The target is a mechanosensitive ion channel family protein from Paraburkholderia, possibly just one domain of it, and the binder is a nanobody. The starting design has no convincing predicted position on the target. Every structure and outcome here is computed, and none is measured.

Target sequence: MINYSSGGTQRIEVEVELAERKDVDAAIGELKKLIADDPRVLSGATLAPVVTVAGYPDDGGATLRIAAWVRTPDVPLAGGDLQAHAQAALEQAGCPVAA

Starting nanobody: EVQLVESGGGLVQAGGSLRLSCVASGIIDKFKFTAWYRQPPGNERDWVATIIGSRKYYADSVKGRFTVSRDNAKNTLYLQMNSLEPEDTATYYCWDLEGKIWGQGTLVTVSS

Co-folded model of the target and the binder:
Amino acid sequence: MINYSSGGTQRIEVEVELAERKDVDAAIGELKKLIADDPRVLSGATLAPVVTVAGYPDDGGATLRIAAWVRTPDVPLAGGDLQAHAQAALEQAGCPVAA
Amino acid sequence: EVQLVESGGGLVQAGGSLRLSCVASGIIDKFKFTAWYRQPPGNERDWVATIIGSRKYYADSVKGRFTVSRDNAKNTLYLQMNSLEPEDTATYYCWDLEGKIWGQGTLVTVSS
């Protein structure tokens, strides 16, 4: 993975495992809301965050990926808590996260 | 200038309870997206709980034991911590995402 450091920003990627594939569309919507409310996540023409399906494991779930740019000082906090926020948000939205 | 001040920390026996407070100077209605974090001694800061409007989210390690709440009349965010364990020992910080500011922290020590 090429790490692009552009004027004190870094790209972070986190993954969340959904228990059930039927929830993918709802989960993507919930994650987009979470990201939009997080002021550490940068937006703009070249720095737009994305939420994608990274894969479909054999167990019937789905792997979702959040890719976002943050300022370098925010990387330690955002790298850890964005995944935790995503898991908690999905559970509360009725989109169970796989153990 | 907006500031957040945490209070309510202290020494407590395992199984005990504490109520942490976070008071904002001036702008409580911006507590629409706020969070509690904690930093155990010698470790990185960990997420504990987030409140977004009326929605509340908790880390697995505290779910069922901790409750976040808000009192708009007092410009105050609360963290009620029950069934405390030694691994809850940390400095607790509140964070307001709209203001992008941290509090000073309040130390919680849970003895076994």

Residues are numbered sequentially along each chain, not by an antibody convention. Each step mutates the incumbent, the best nanobody so far, and is compared with it.

## Step 1: Positions 33, 50 and 57

Problem: What comes of p.Phe33Tyr + p.Thr50Ser + p.Tyr57Asn, spread over the binding loops CDR1 and CDR2?

Solution: The variant underperforms in silico and is dropped. Neither it nor the starting design docks reliably, so contacts cannot explain the difference.

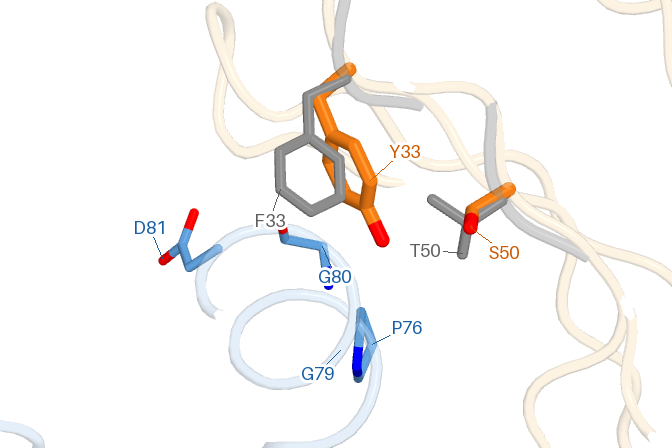
With old side chains gray, new ones orange and target residues blue, p.Phe33Tyr + p.Thr50Ser appears near target Pro76, Gly79, Gly80 and Asp81, the old binder laid onto the new pose. Throughout, dashed lines are the polar contacts of just the one model drawn; the description keeps to bonds found in a majority of the models.

## Step 2: Position 100

Problem: Does p.Lys100Arg, exchanging one positive side chain for another in CDR3, matter?

Solution: It outperforms in silico by a wide margin and becomes the incumbent. A defined pose emerges, with Arg100 forming a salt bridge to target Asp74. Arginine's flat guanidinium group can meet both oxygens of a carboxylate, which may anchor the loop better than lysine does.

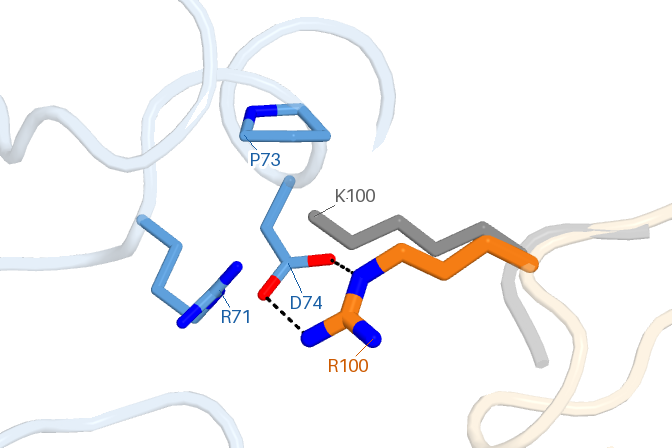
The mutation p.Lys100Arg is shown with target Arg71, Pro73 and Asp74, the old binder laid onto the new pose.

## Step 3: Position 97

Problem: How does p.Leu97Pro fare in CDR3?

Solution: It underperforms in silico and is discarded. Leu97 rests against target Pro39 and Arg40, whereas proline reaches only Arg40. Its shorter reach and constrained backbone may both contribute.

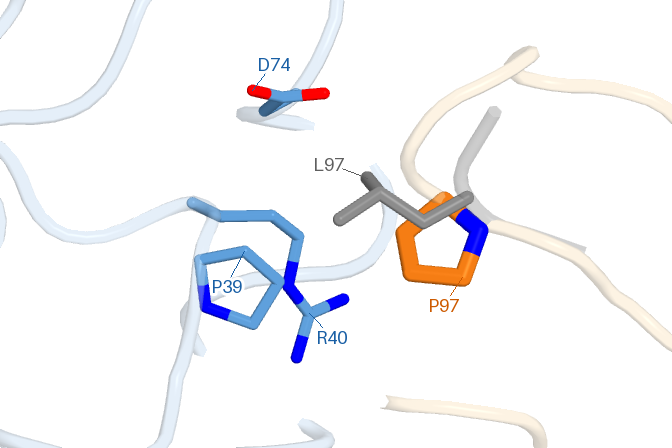
Target Pro39, Arg40 and Asp74 accompany p.Leu97Pro.

## Step 4: Position 56

Problem: What does p.Lys56Val do in CDR2?

Solution: Valine outperforms lysine in silico and is kept. Both residues merely graze target Gln92, so the contacts leave the gain unexplained.

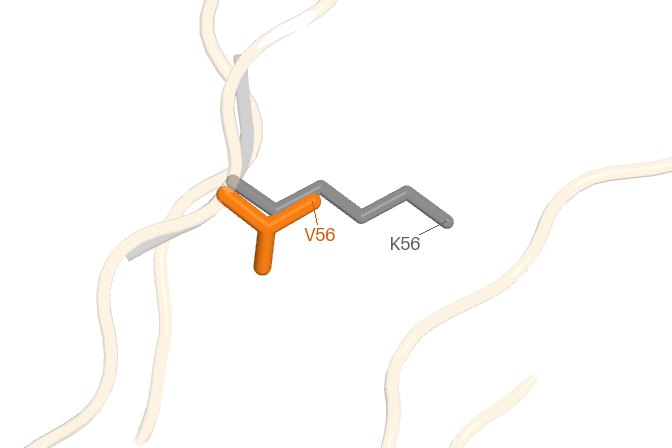
The mutation p.Lys56Val has no target residue near enough to draw.

## Step 5: Positions 52, 58 and 95

Problem: What follows from p.Ile52Leu + p.Tyr58Asn in CDR2, together with p.Trp95His in CDR3?

Solution: The trio outperforms in silico and is carried forward. Leu52 keeps isoleucine's contact with target Asp37 and adds Asp38. Asn58, like tyrosine, only brushes target Ala88 and Gln92, while His95 touches target Leu77 more lightly than tryptophan did.

Elsewhere, binder Tyr37, Glu98 and Arg100 gain packing against target Asp81, Pro39 and Pro73, respectively. Binder Phe33 leaves target Arg40 and His85, and binder Leu97 leaves Pro39. This step alone cannot apportion the credit.

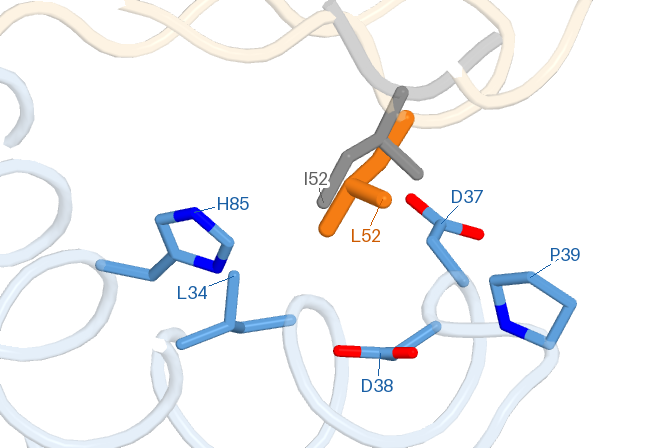
The mutation p.Ile52Leu is drawn with target Leu34, Asp37, Asp38, Pro39 and His85.

## Step 6: Positions 98 and 100

Problem: How does CDR3 respond to p.Glu98Leu + p.Arg100Asp?

Solution: The pair underperforms heavily in silico and is rejected. Leu98 still lies against target Pro39, but Asp100 loses both the Asp74 salt bridge and the Pro73 packing. Bringing a negative charge toward an acidic target residue is the likelier cause.

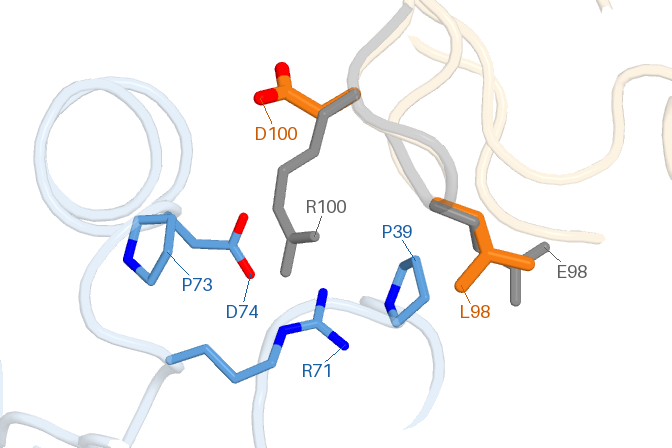
Target Pro39, Arg71, Pro73 and Asp74 are shown with p.Glu98Leu + p.Arg100Asp.

## Step 7: Positions 57 and 100

Problem: What is the effect of p.Tyr57Ser + p.Arg100Val?

Solution: In silico the variant badly underperforms, and the incumbent stays. No reliable pose remains. Serine lacks the ring that Tyr57 lays against target Leu34, Ala88 and Ala89, and valine cannot form a salt bridge with Asp74. Either loss could be responsible.

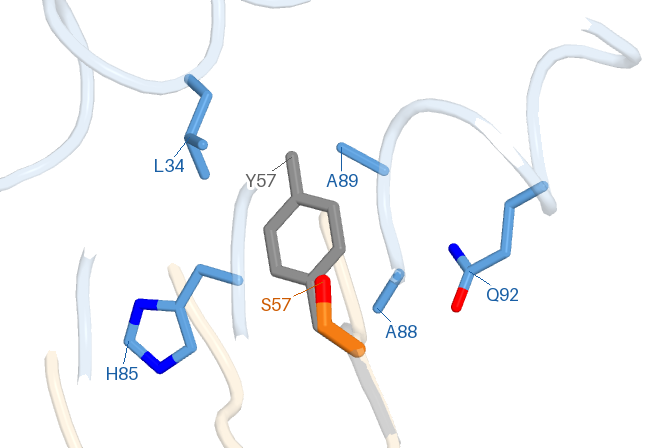
The mutation p.Tyr57Ser is seen near target Leu34, His85, Ala88, Ala89 and Gln92, the variant laid onto the earlier pose.

## Step 8: Position 33

Problem: What does p.Phe33Tyr do by itself?

Solution: It roughly matches the incumbent in silico and is not adopted. Either ring sits against target Pro39, and the added hydroxyl seems to contribute little.

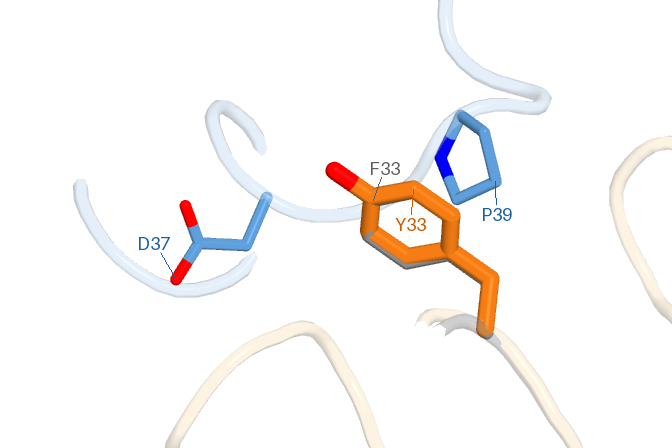
Target Asp37 and Pro39 are drawn beside p.Phe33Tyr.

## Step 9: Position 52

Problem: What happens when p.Leu52Ile restores the original residue?

Solution: The reversion underperforms in silico, so leucine stays. Isoleucine retains target Asp37 but loses Asp38. Since the two side chains are isomers, leucine's branching farther from the backbone probably fits better, and this likely supplied some of the gain in step 5.

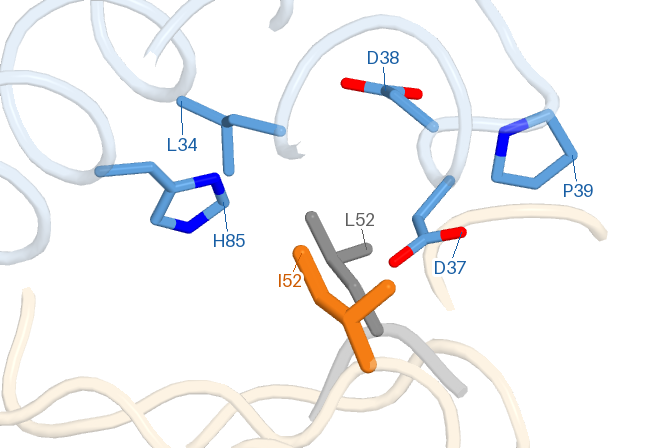
The mutation p.Leu52Ile appears with target Leu34, Asp37, Asp38, Pro39 and His85.

## Step 10: Positions 33 and 100

Problem: Where does p.Phe33Leu + p.Arg100Ser lead?

Solution: It underperforms sharply in silico and is set aside. The nanobody no longer settles on the target. Both the ring against target Pro39 and the charge facing Asp74 are gone, and their effects cannot be separated.

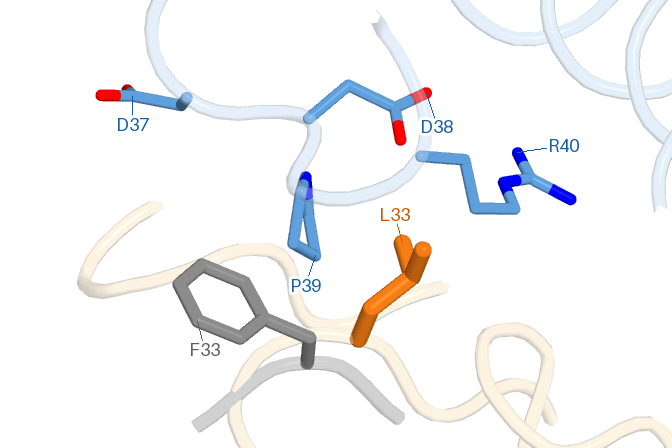
Target Asp37, Asp38, Pro39 and Arg40 are shown around p.Phe33Leu.

## Step 11: Positions 33, 34 and 98

Problem: How does p.Phe33Tyr + p.Thr34Ala + p.Glu98Gln compare?

Solution: The result is about level in silico, leaving the incumbent in place. Binder positions 33 and 98 keep touching target Pro39, and position 34 has no lasting contact in either form. Binder Tyr37 loses its packing against target Leu77, at no evident net cost.

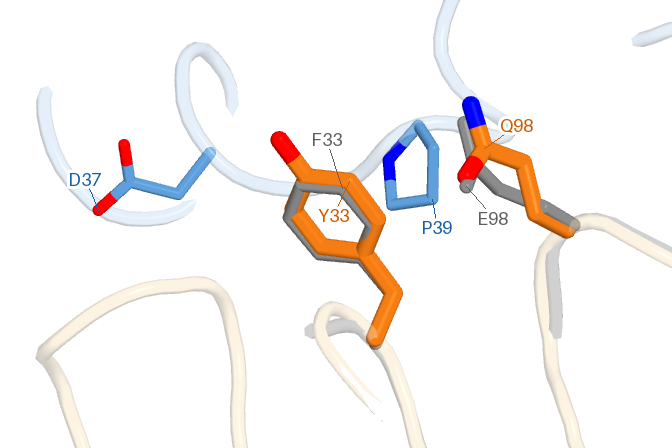
The mutations p.Phe33Tyr + p.Glu98Gln are drawn with target Asp37 and Pro39.

## Step 12: Positions 57, 97 and 100

Problem: What results from p.Tyr57Val + p.Leu97Met + p.Arg100Tyr?

Solution: This combination greatly underperforms in silico and is dropped. Val57 keeps target Ala88 and Ala89 but misses Leu34, Met97 trades target Arg40 for His85, and Tyr100 finds no steady partner. Binder Tyr37, Leu52 and Arg55 also lose packing against target Leu77, Asp38 and Lys33, respectively, suggesting a general loosening.

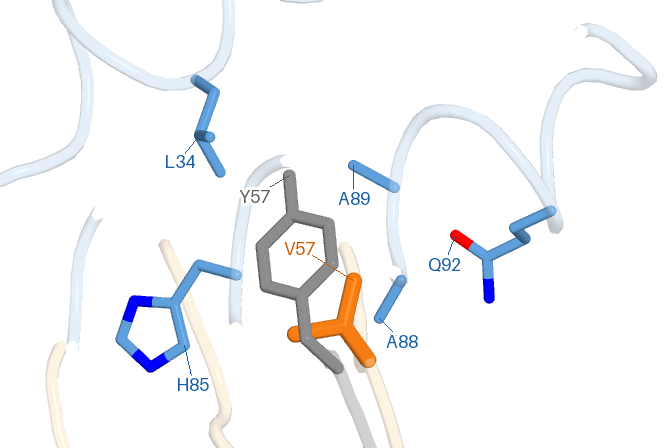
Target Leu34, His85, Ala88, Ala89 and Gln92 accompany p.Tyr57Val.

## Step 13: Positions 50 and 98

Problem: What do the two glutamines of p.Thr50Gln + p.Glu98Gln bring?

Solution: They outperform in silico and enter the incumbent. Gln50 packs against target His85 without threonine's hydrogen bond, and Gln98 stays on Pro39. Binder Trp47 also loses a hydrogen bond to His85, and binder Tyr57 leaves target Ala88, so the contacts do not explain the gain. The level result with Gln98 in step 11 hints at Gln50, but neither mutation is tested alone.

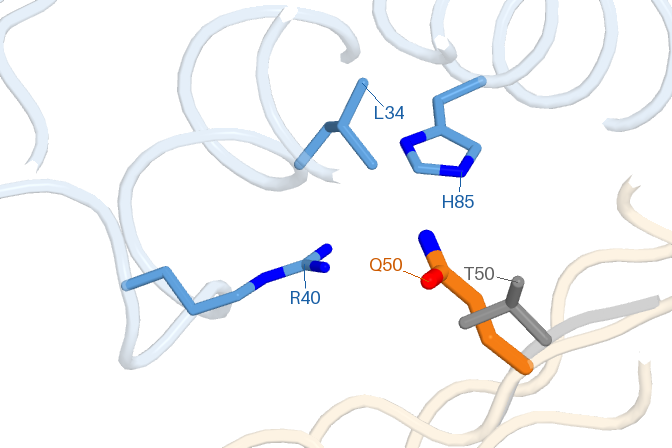
The mutation p.Thr50Gln is shown with target Leu34, Arg40 and His85.

## Step 14: Positions 57, 97 and 100

Problem: How does the design take p.Tyr57Glu + p.Leu97Asn + p.Arg100Tyr?

Solution: It underperforms severely in silico, and the mutations are discarded. The pose becomes uncertain. Polar side chains replace those that covered target Leu34, Ala89 and Arg40, while Asp74 loses its positive partner. Any of these changes may contribute.

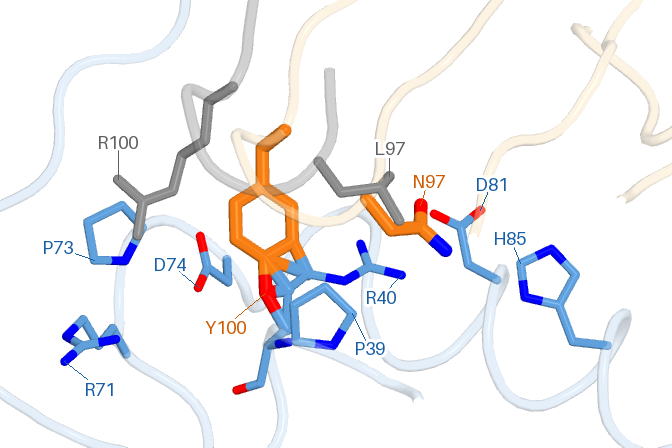
Target Pro39, Arg40, Arg71, Pro73, Asp74, Asp81 and His85 are drawn with p.Leu97Asn + p.Arg100Tyr.

## Step 15: Positions 50, 52 and 100

Problem: What is the outcome of p.Gln50Leu + p.Leu52Ser + p.Arg100Lys?

Solution: The set underperforms by a large margin in silico and is not kept. Leu50 still meets target His85, Ser52 replaces packing against Asp37 and Asp38 with a hydrogen bond to Asp37, and Lys100 bridges to Asp74 but loses Pro73.

Binder Phe33 gains target Asp37, and binder Tyr57 gains Ala88 and Gln92. However, binder Asn58 loses its backbone hydrogen bond to Gln92, and His95 leaves target Leu77. Together with step 2, this suggests that charge alone is insufficient at position 100, though the other mutations may share the blame.

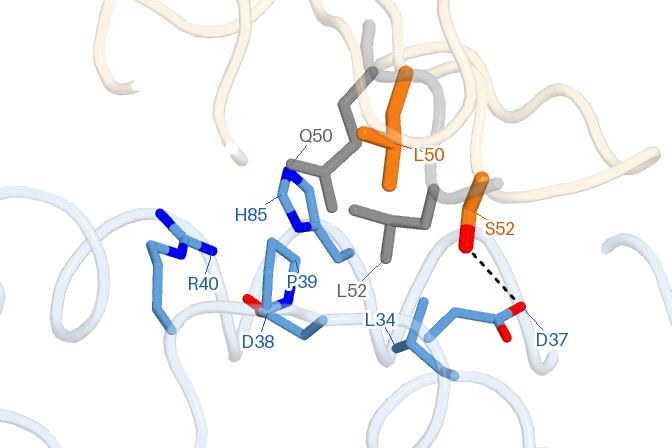
The mutations p.Gln50Leu + p.Leu52Ser appear with target Leu34, Asp37, Asp38, Pro39, Arg40 and His85.

## Step 16: Positions 33, 57 and 95

Problem: What comes of p.Phe33Met + p.Tyr57Lys + p.His95Tyr?

Solution: The variant drastically underperforms in silico and is rejected. It has no dependable pose, even with Arg100 present. The replaced side chains lay against target Pro39, Leu34, Ala89 and Leu77, so the salt bridge apparently needs supporting packing.

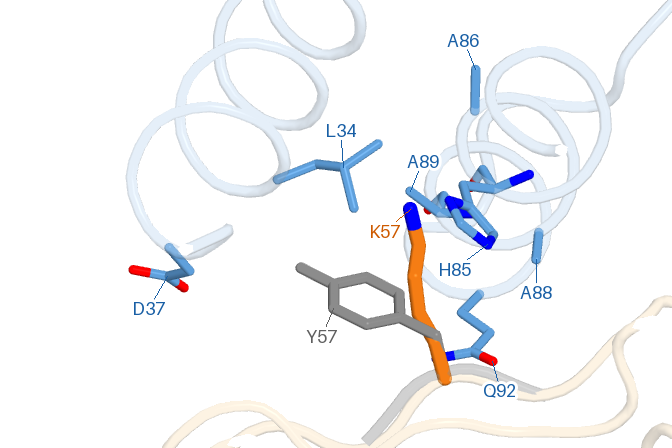
The mutation p.Tyr57Lys is seen near target Leu34, Asp37, His85, Ala86, Ala88, Ala89 and Gln92, the variant laid onto the earlier pose.

## What the target favors

The best design comes from step 13. It far outperforms the start in silico and has a confidently predicted interface, carrying p.Thr50Gln + p.Ile52Leu + p.Lys56Val + p.Tyr58Asn + p.Trp95His + p.Glu98Gln + p.Lys100Arg.

Final nanobody: EVQLVESGGGLVQAGGSLRLSCVASGIIDKFKFTAWYRQPPGNERDWVAQILGSRVYNADSVKGRFTVSRDNAKNTLYLQMNSLEPEDTATYYCHDLQGRIWGQGTLVTVSS

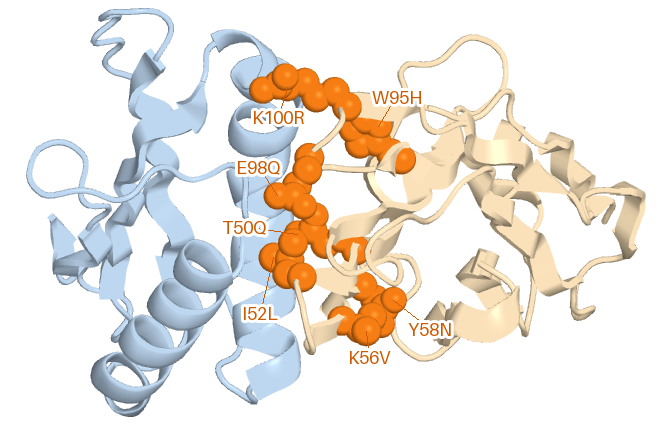
The final complex shows the target in pale blue, the binder in pale orange and side chains differing from the start as orange spheres.

The predictions most clearly favor arginine at binder position 100, pairing with target Asp74 and packing against Pro73. They also favor leucine at 52 against target Asp37 and Asp38, leucine over proline at 97 against Arg40, and valine over lysine at 56. Either phenylalanine or tyrosine suits position 33 against Pro39. Tyr57 against target Leu34 and Ala89 looks worth keeping, although it is never changed alone, and Gln50 against His85 has similarly indirect support.

Unmutated residues also carry the modelled interface. Binder Arg55 forms salt bridges with target Glu30 and Asp37, despite the nearby positive Lys33. Framework Trp47 covers target Asp81, Ala84, His85 and Ala88. Framework Tyr37 hydrogen-bonds to Asp81 and joins binder His95 and Trp102 around target Leu77. Binder Val56 and Asn58 add backbone hydrogen bonds to target Gln92.

The predictions argue against giving up Arg100, or replacing the packing side chains at 52, 57 and 97 with smaller or more polar ones, though much of that evidence comes from combined mutations.